# Fitting an antibody to a helix-turn-helix regulator

How does an antibody grip a surface where oily side chains sit among charged ones? On this helix-turn-helix transcriptional regulator from Pseudomonadota, the site mixes exposed leucines with arginines, lysines and acidic residues. Covering a leucine can pay off, but covering a charge strips away water that needs replacing with a suitable partner.

The target sequence: MAKSYQIDDCPVARTLDLIGERWTLLLLRDLLLHGPRRFQDFQASLPGVAPNTLSARLKTMEDNGLVRREMYSERPPRLEYVLTDKGKSLGPVVKAMREWGSKHR

The starting antibody Fv: VH: EVQLVESGGGLIQPGGSLRLSCVVSGFTVSSYDMSWIRQAPGKGLEWVSVIYISGNIYYADSVKGRFTISRDSSQNTLYLQMNSLRAEDTAVYYCARYYSYFGAWGQGTLVTVSS VL: DIQMTQSPSPLSASVGDRVTITCQASQDVALGLNWYQQKPGKAPKLLIHDIDLLAAGVPSRFSGSGSGTDFTFTISSLQPEDIATYYCQQGFNLPITFGGGTKVEIK

In silico complex, binder last:
């Protein structure tokens, strides 16, 4: 089962189903700060993440409509991850996390 | 202590070449995204180039094909090779550490391109 | 390219005044909006990053706010040492772009 919180209609639980896996919020943060990112840019930003974990997280974000891949070079073909409008709409969520984290350090 | 020190600026004729250096200390040049920003006398700030940790490189359209950014981790130095210089390249050139924002800047080196 | 438009420019104010500078991006820049101070003959200095986070050592009279395309930088009580030019900058998309700057002067 992809979504597993077994909670009555709970908007927080629905949000966690999309972004609650380890690393996902940090990938979202990178995209919200830097715009388009390539796989190796995420690896450089998150040196603790295994490549197959990173690949799985990005695929889940794409499947949930938070990111898409776009070609930025045709010869040779090169792809980058870009936030969708849905992905960008999570900006206030990430901003609130940063504000809270700044205050409680 | 984080420090960035540019050098290599000077007076050059149009069509000439210069190489700017930015020696960094307090961090490793390859562990952060690094950028060059310039400011023509009396004008605003203009981004020139960035080299990401990943090694990906980007240039402003105004310098693409003429300027080359590079880094050398063994000397802890960022470089900007500037070829085919034009009068409009006259500016103070800053190196900066980048992470969506420019958190640490050098003091700049003046490049003047004039006949 | 994302164009960054600052206003007003220039700005004159008295010591103790609340100073407000606006920055408008031609496209949504998400969290990638930053503010710098530059005094004559000096390098720019980061004041605020990620819209509203103060950089280390920056006095609390400086603040930022906004979202999407519309951003505001505020000095709550202008001090004589705040005479400078202020720039907004987006780092969300390439090319990286700056606003045209706002020179703040004391009356």
């Amino acid at each position: 089962m992809a979504k597993s919180y077994q909670i009555d209609d709970c908007p927080v639980a629905r949000t966690l189903d999309l972004i609650g896996e380890r690393w996902t919020l940090l990938l979202l943060r990178d995209l919200l700060l830097h715009g388009p990112r390539r796989f190796q840019d995420f690896q450089a930003s998150l040196p603790g993440v295994a490549p197959n974990t990173l690949s799985a997280r990005l695929k889940t974000m794409e499947d949930n409509g938070l990111v898409r891949r776009e070609m930025y070079s045709e010869r040779p073909p090169r792809l980058e991850y870009v936030l969708t409008d849905k992905g960008k709409s999570l900006g206030p969520v990430v901003k609130a996390m940063r504000e809270w984290g700044s205050k409680h350090r | 202590e984080v420090q960035l020190v540019e050098s290599g600026g000077g007076l050059i004729q149009p069509g000439g070449s210069l190489r700017l250096s930015c020696v960094v200390s307090g961090f490793t040049v390859s562990s952060y995204d690094m950028s060059w920003i310039r400011q023509a006398p009396g004008k605003g700030l203009e981004w020139v180039s960035v080299i990401y940790i990943s090694g990906n490189i980007y240039y402003a359209d105004s310098v693409k094909g003429r300027f080359t950014i590079s880094r050398d981790s063994s000397q802890n130095t960022l470089y900007l090779q500037m070829n085919s210089l034009r009068a409009e390249d006259t500016a103070v050139y800053y190196c900066a550490r980048y992470y969506s924002y420019f958190g640490a800047w050098g003091q700049g080196t003046l490049v003047t391109v004039s006949s | 390219d994302i164009q960054m438009t600052q206003s007003p420019s220039p700005l004159s104010a008295s010591v103790g005044d609340r100073v407000t500078i606006t920055c408008q991006a031609s496209q949504d820049v998400a969290l990638g909006l930053n503010w710098y101070q530059q005094k004559p003959g000096k390098a720019p200095k980061l004041l605020i990053h990620d819209i509203d986070l103060l950089a280390a050592g920056v006095p609390s009279r400086f603040s930022g706010s906004g979202s999407g395309t519309d951003f505001t930088f505020t000095i709550s009580s202008l001090q004589p040492e705040d005479i400078a030019t202020y720039y907004c900058q987006q780092g969300f998309n390439l090319p990286i772009t700056f606003g045209g700057g706002t020179k703040v002067e004391i009356k």

Nothing here has been made or tested; the structures and binding effects are all predictions. Numbering is sequential along each chain, and antibody residues carry a VH or VL label. Each step is compared with the reference, the best design so far.

## CDR-H2 and the light-chain loops

The first step combines VH Y52L with VL D52K, and it scores below the starting design. In the reference, VH Y52 rests against target R37, while VL D52 forms a salt bridge with target K95 and lies near target E99. A lysine would repel K95, though it might attract E99. The variant has no reliable modelled pose, so the cause stays open.

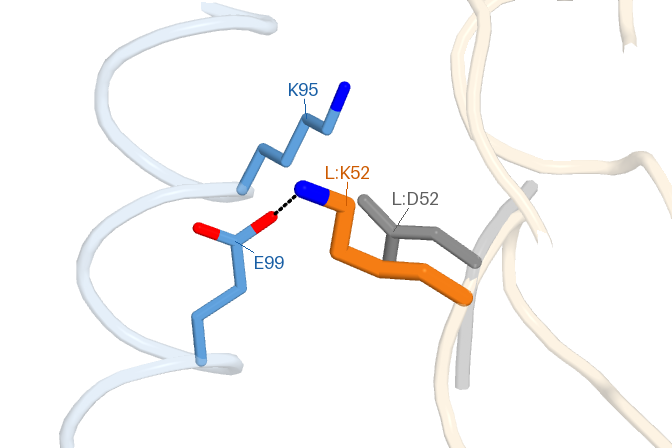
VL D52K beside target K95 and E99, with the old side chain gray, the new one orange and target residues blue. These views use one predicted model apiece and draw its polar contacts as dashes; some don't hold up in repeat predictions, and the text doesn't count them.

VL G32S with VL D50V is predicted to bind more tightly and becomes the reference. The glycine hardly reaches the target, whereas serine lies against target L33 and hydrogen-bonds to its backbone. Valine gives up the aspartate's salt bridge with target R98 and makes only glancing contact. The new hydrogen bond is a plausible source of the gain, although the two changes are not separated.

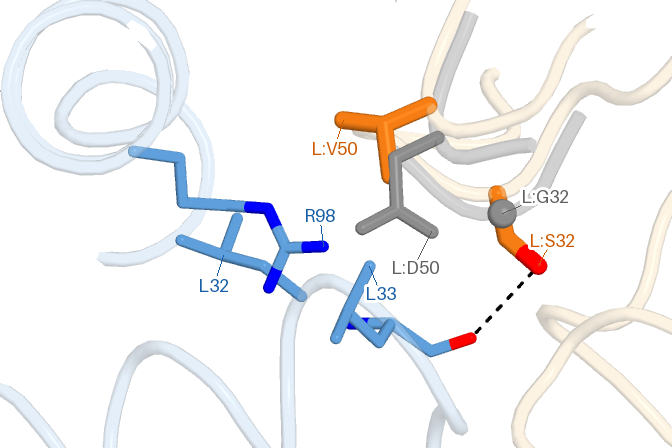
VL D50V and VL G32S near target L32, L33 and R98.

Pairing VH Y52E with VL F92Y leaves the score about level, and the reference stays. Glutamate forms a salt bridge with target R37 but sits near the like charge of target D41. Tyrosine keeps the phenylalanine's contacts with target G35 and K88, while losing those with L32 and L83 and a backbone hydrogen bond to G35. VH S100 also loses its hydrogen bond to target L33. Gains and losses may cancel.

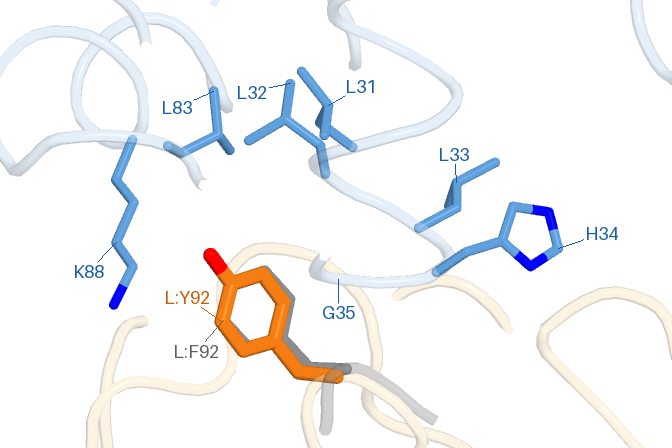
VL F92Y among target L32, G35, L83 and K88.

VL F92Y returns alongside VH N56R, and the calculation shows no clear preference, so neither is kept. VH N56 hydrogen-bonds to target R38 and D41. Arginine makes a salt bridge with D41 but brings its positive charge close to R38, perhaps an even trade. The tyrosine sheds the same contacts as before, and neighboring CDR-H2 residues lose their packing on target R37, Q40 and A44.

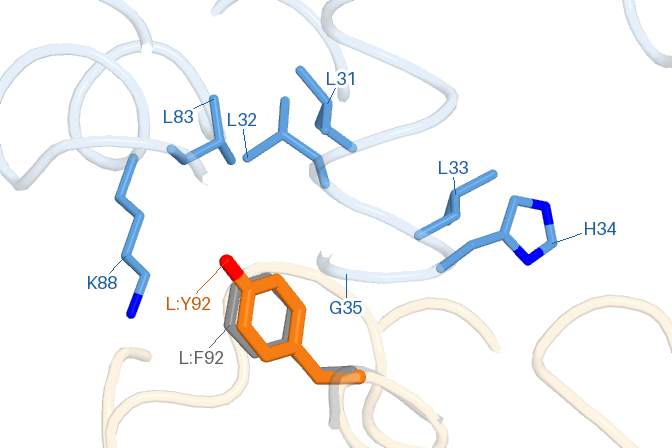
VL F92Y with target L32, G35, L83 and K88 around it.

The calculation strongly disfavors VH I53R with VL S32H. In the reference, the isoleucine makes a nonpolar contact with target A44 and the serine bonds to the backbone of target L33. Arginine puts a charge by the alanine, and histidine may be too bulky for the serine's place. Without a dependable pose, both explanations are conjecture.

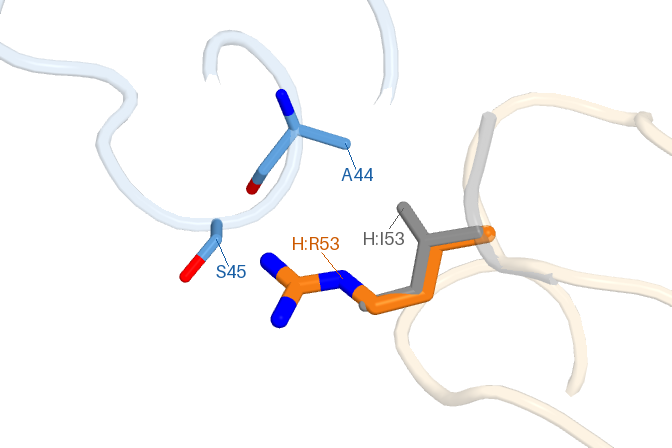
VH I53R near target A44 and S45, with the variant overlaid on the earlier design's pose.

VH I53Y plus VH S54V is expected to reduce affinity. Tyrosine still meets target A44, but valine has no hydroxyl to continue the serine's hydrogen bond to target D41, and it only grazes Q40 and D41. Packing on target R37, R38 and L33 is lost elsewhere. This polar edge seems poorly suited to the more hydrophobic pair.

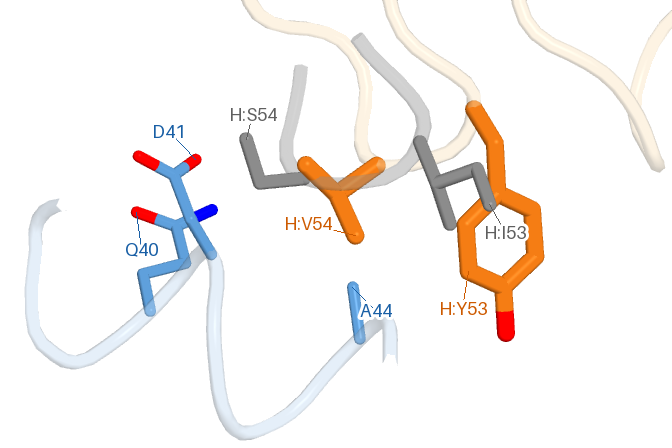
VH S54V and VH I53Y facing target Q40, D41 and A44.

## Around target H34 and its neighbors

Next come VH S100F and VL L53E, which score above the reference and are carried forward. Phenylalanine gives up the serine's hydrogen bond to target L33 but spreads its ring over R29, L33 and H34, as VH Y99 loses contact with the last two. VL L53 only brushes target E99, whereas glutamate forms salt bridges with both K95 and R98. Broader packing and better charge pairing could each contribute.

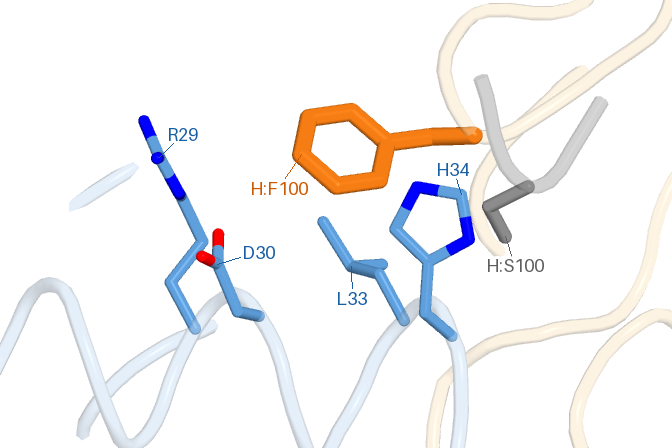
VH S100F with target R29, D30, L33 and H34.

VH Y98R, made alone, is superior by the score and joins the reference. The tyrosine lies against target H34; arginine keeps that contact and adds a hydrogen bond. Here the gain belongs to a single change. Its explanation is less secure, because the arginine only skims H34 in later models.

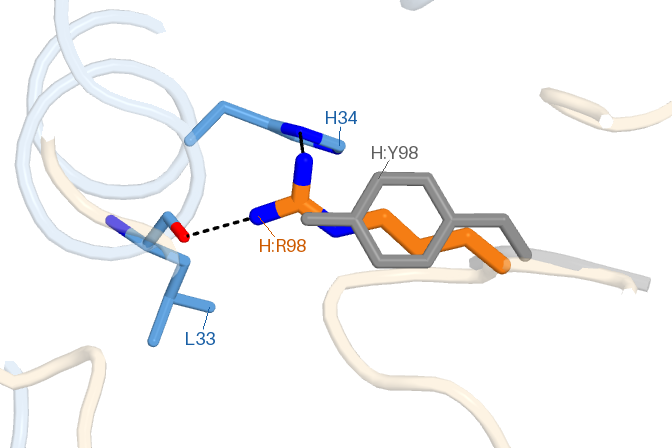
VH Y98R beside target L33 and H34.

Combining VH Y52E with VL L33F is expected to enhance affinity, and both are retained. By now VH Y52 scarcely touches target R37, so glutamate's salt bridge to it replaces little, although target D41 remains an unfriendly neighbor. CDR-H2 loses some packing on target Q40 and A44. VL position 33 has no steady target contact before or after, so any effect is probably indirect. Since VH Y52E was earlier part of a neutral pair, its benefit may depend on its surroundings.

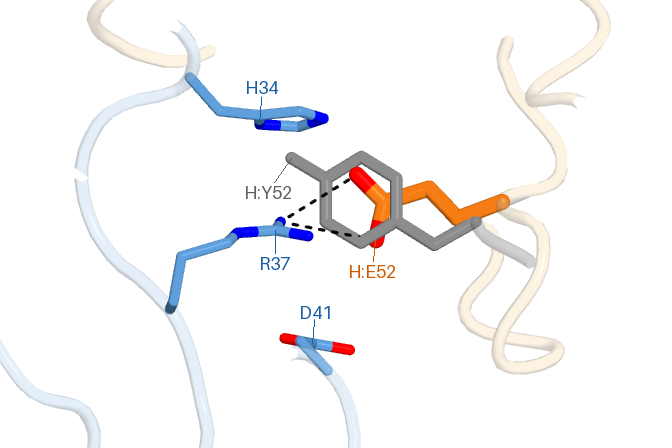
VH Y52E near target H34, R37 and D41.

## The leucine patch and its charged rim

VL L31T with VL V50L is predicted to bind much more weakly. VL L31 nestles among target L32, L33, G91, V94 and K95, and forms a backbone hydrogen bond with L32. The shorter, more polar threonine retains only the G91 contact. Leucine at VL 50 still meets target L33 and R98 but loses K95. The emptied hydrophobic patch is the likelier cause.

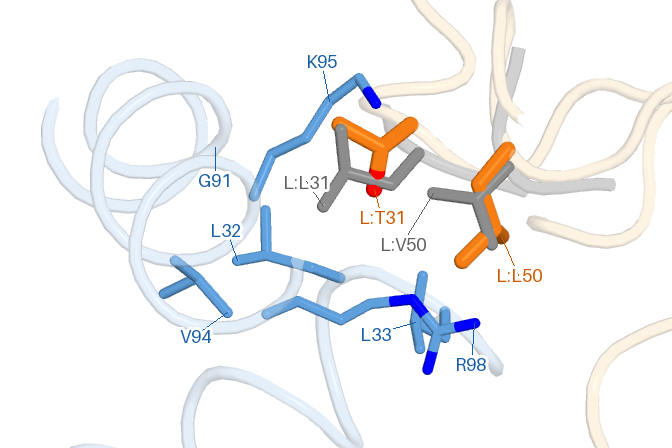
VL L31T and VL V50L amid target L32, L33, G91, V94, K95 and R98.

The pair VL L31K and VL D52E also falls far below the reference by the score. Lysine would bring a positive charge into the leucine's nonpolar seat, beside target K95. Glutamate preserves the charge that lets VL D52 pair with K95, but lengthens the side chain. Chemistry points toward the lysine, though no trustworthy pose is available to check.

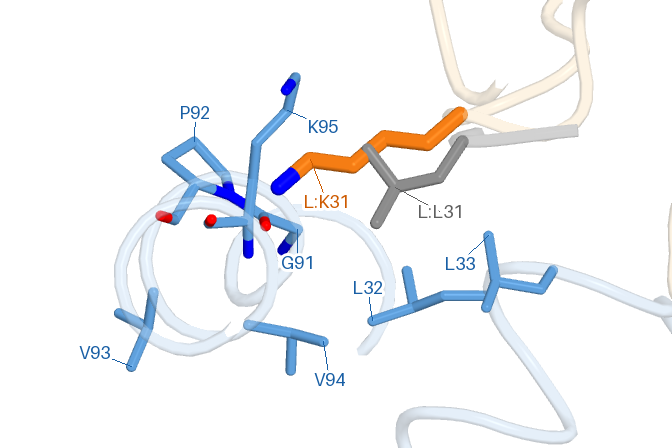
VL L31K near target L32, L33, G91, V94 and K95, with the variant superimposed on the earlier design's pose.

VH D33Q together with VL D52K is markedly inferior by the score. Glutamine loses the aspartate's hydrogen bond to target H34. The lysine gains a salt bridge with target E99, but now faces K95 with a like charge, and VL V50 and VL E53 both lose their hold on K95. One new ion pair apparently cannot make up for these losses.

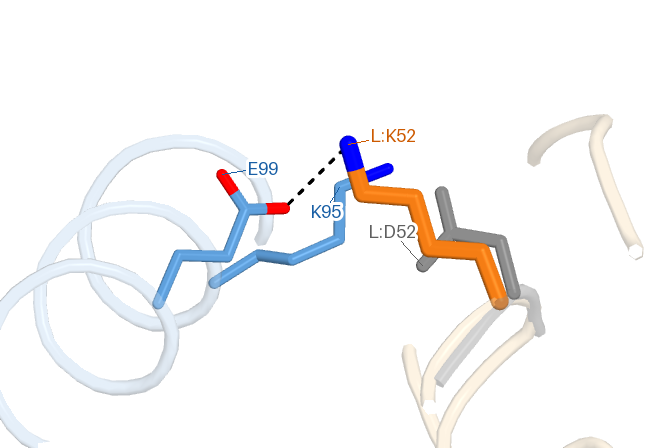
VL D52K with target K95 and E99.

With VH R98G and VL V50P, predicted affinity drops sharply. Glycine removes an already marginal contact with target H34, and proline keeps the valine's contacts with target L33 and R98 but not K95. VH D33 and VH S54 lose hydrogen bonds, and VH E52 switches from target R37 to R38. Glycine frees a backbone and proline restricts it, so altered loop shapes could explain such scattered effects.

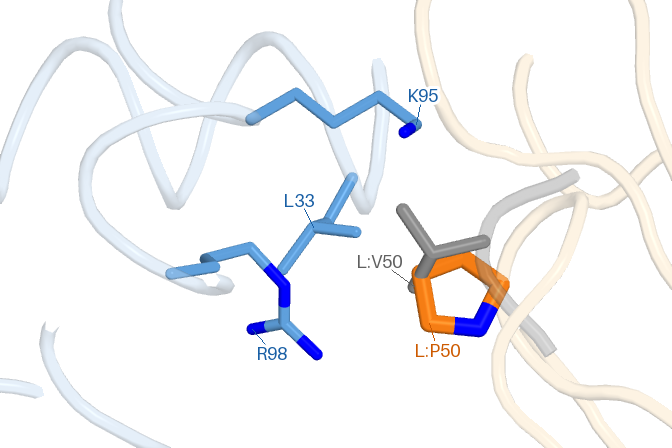
VL V50P beside target L33, K95 and R98.

VH F100L with VL L31D is heavily disfavored by the calculation. In the reference, these two positions cover target L33 and much of its surroundings. Leucine offers less surface than the aromatic ring, and aspartate would be costly to bury near target L32 and V94. The pose is too uncertain to show which change matters more.

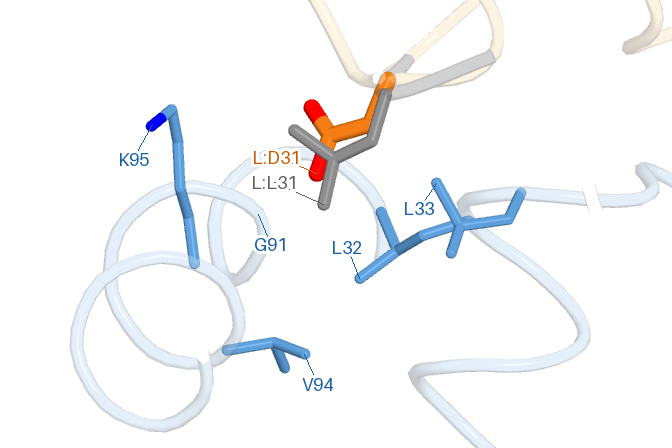
VL L31D among target L32, L33, G91, V94 and K95.

VH R98N and VL V50T together score below the reference. Asparagine has no lasting target contact where arginine had a faint one. Threonine, shaped much like valine, keeps the contacts with target L33, K95 and R98, while VH F100 loses target R29. These small differences do not clearly explain the result, though a hydroxyl beside target L33 may carry a cost.

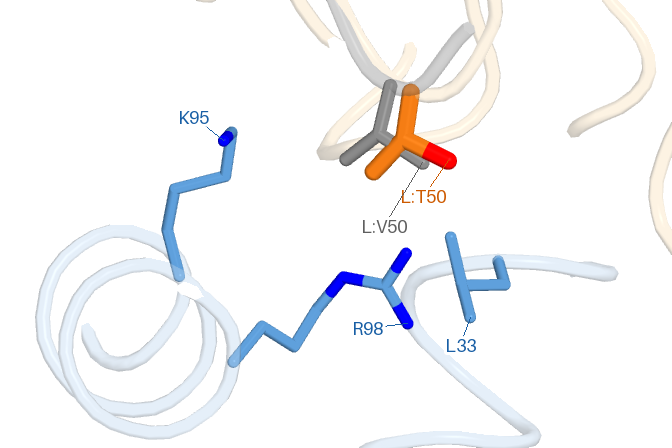
VL V50T next to target L33, K95 and R98.

## The interface as a whole

The best design overall carries VH Y52E, Y98R and S100F, and VL G32S, L33F, D50V and L53E. It scores far above the start, with a confidently predicted interface.

Its sequence: VH: EVQLVESGGGLIQPGGSLRLSCVVSGFTVSSYDMSWIRQAPGKGLEWVSVIEISGNIYYADSVKGRFTISRDSSQNTLYLQMNSLRAEDTAVYYCARRYFYFGAWGQGTLVTVSS VL: DIQMTQSPSPLSASVGDRVTITCQASQDVALSFNWYQQKPGKAPKLLIHVIDELAAGVPSRFSGSGSGTDFTFTISSLQPEDIATYYCQQGFNLPITFGGGTKVEIK

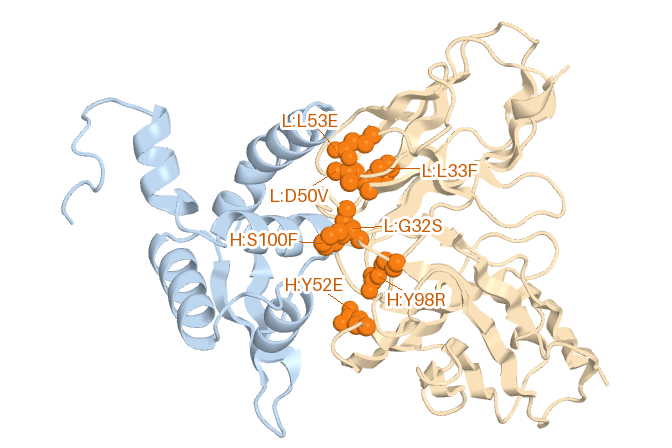
The final complex, with the target pale blue, the antibody pale orange and side chains that differ from the start as orange spheres.

The predictions favor a nonpolar core around target L32 and L33: leucine at VL 31, phenylalanine at VH 100 and a compact valine at VL 50. A small serine at VL 32 bonds to the target backbone, and phenylalanine at VL 92 covers target G35, L83 and K88.

Around that core, they favor matched polar partners. Acidic VL D52 and VL E53 meet target K95, with VL E53 also reaching R98, and VH E52 pairs with target R37. VH D33 hydrogen-bonds to target H34, while VH S54, N56 and Y58 supply hydrogen bonds to target D41 and R38. Arginine is preferred at VH 98 despite little direct contact.

Most changes come in pairs, so individual preferences remain tentative. Still, the calculations argue against polar or charged residues at VL 31, lysine at VL 52, glycine at VH 98 combined with proline at VL 50, and giving up the hydrogen bonds at VH 33, VH 54 and VL 32.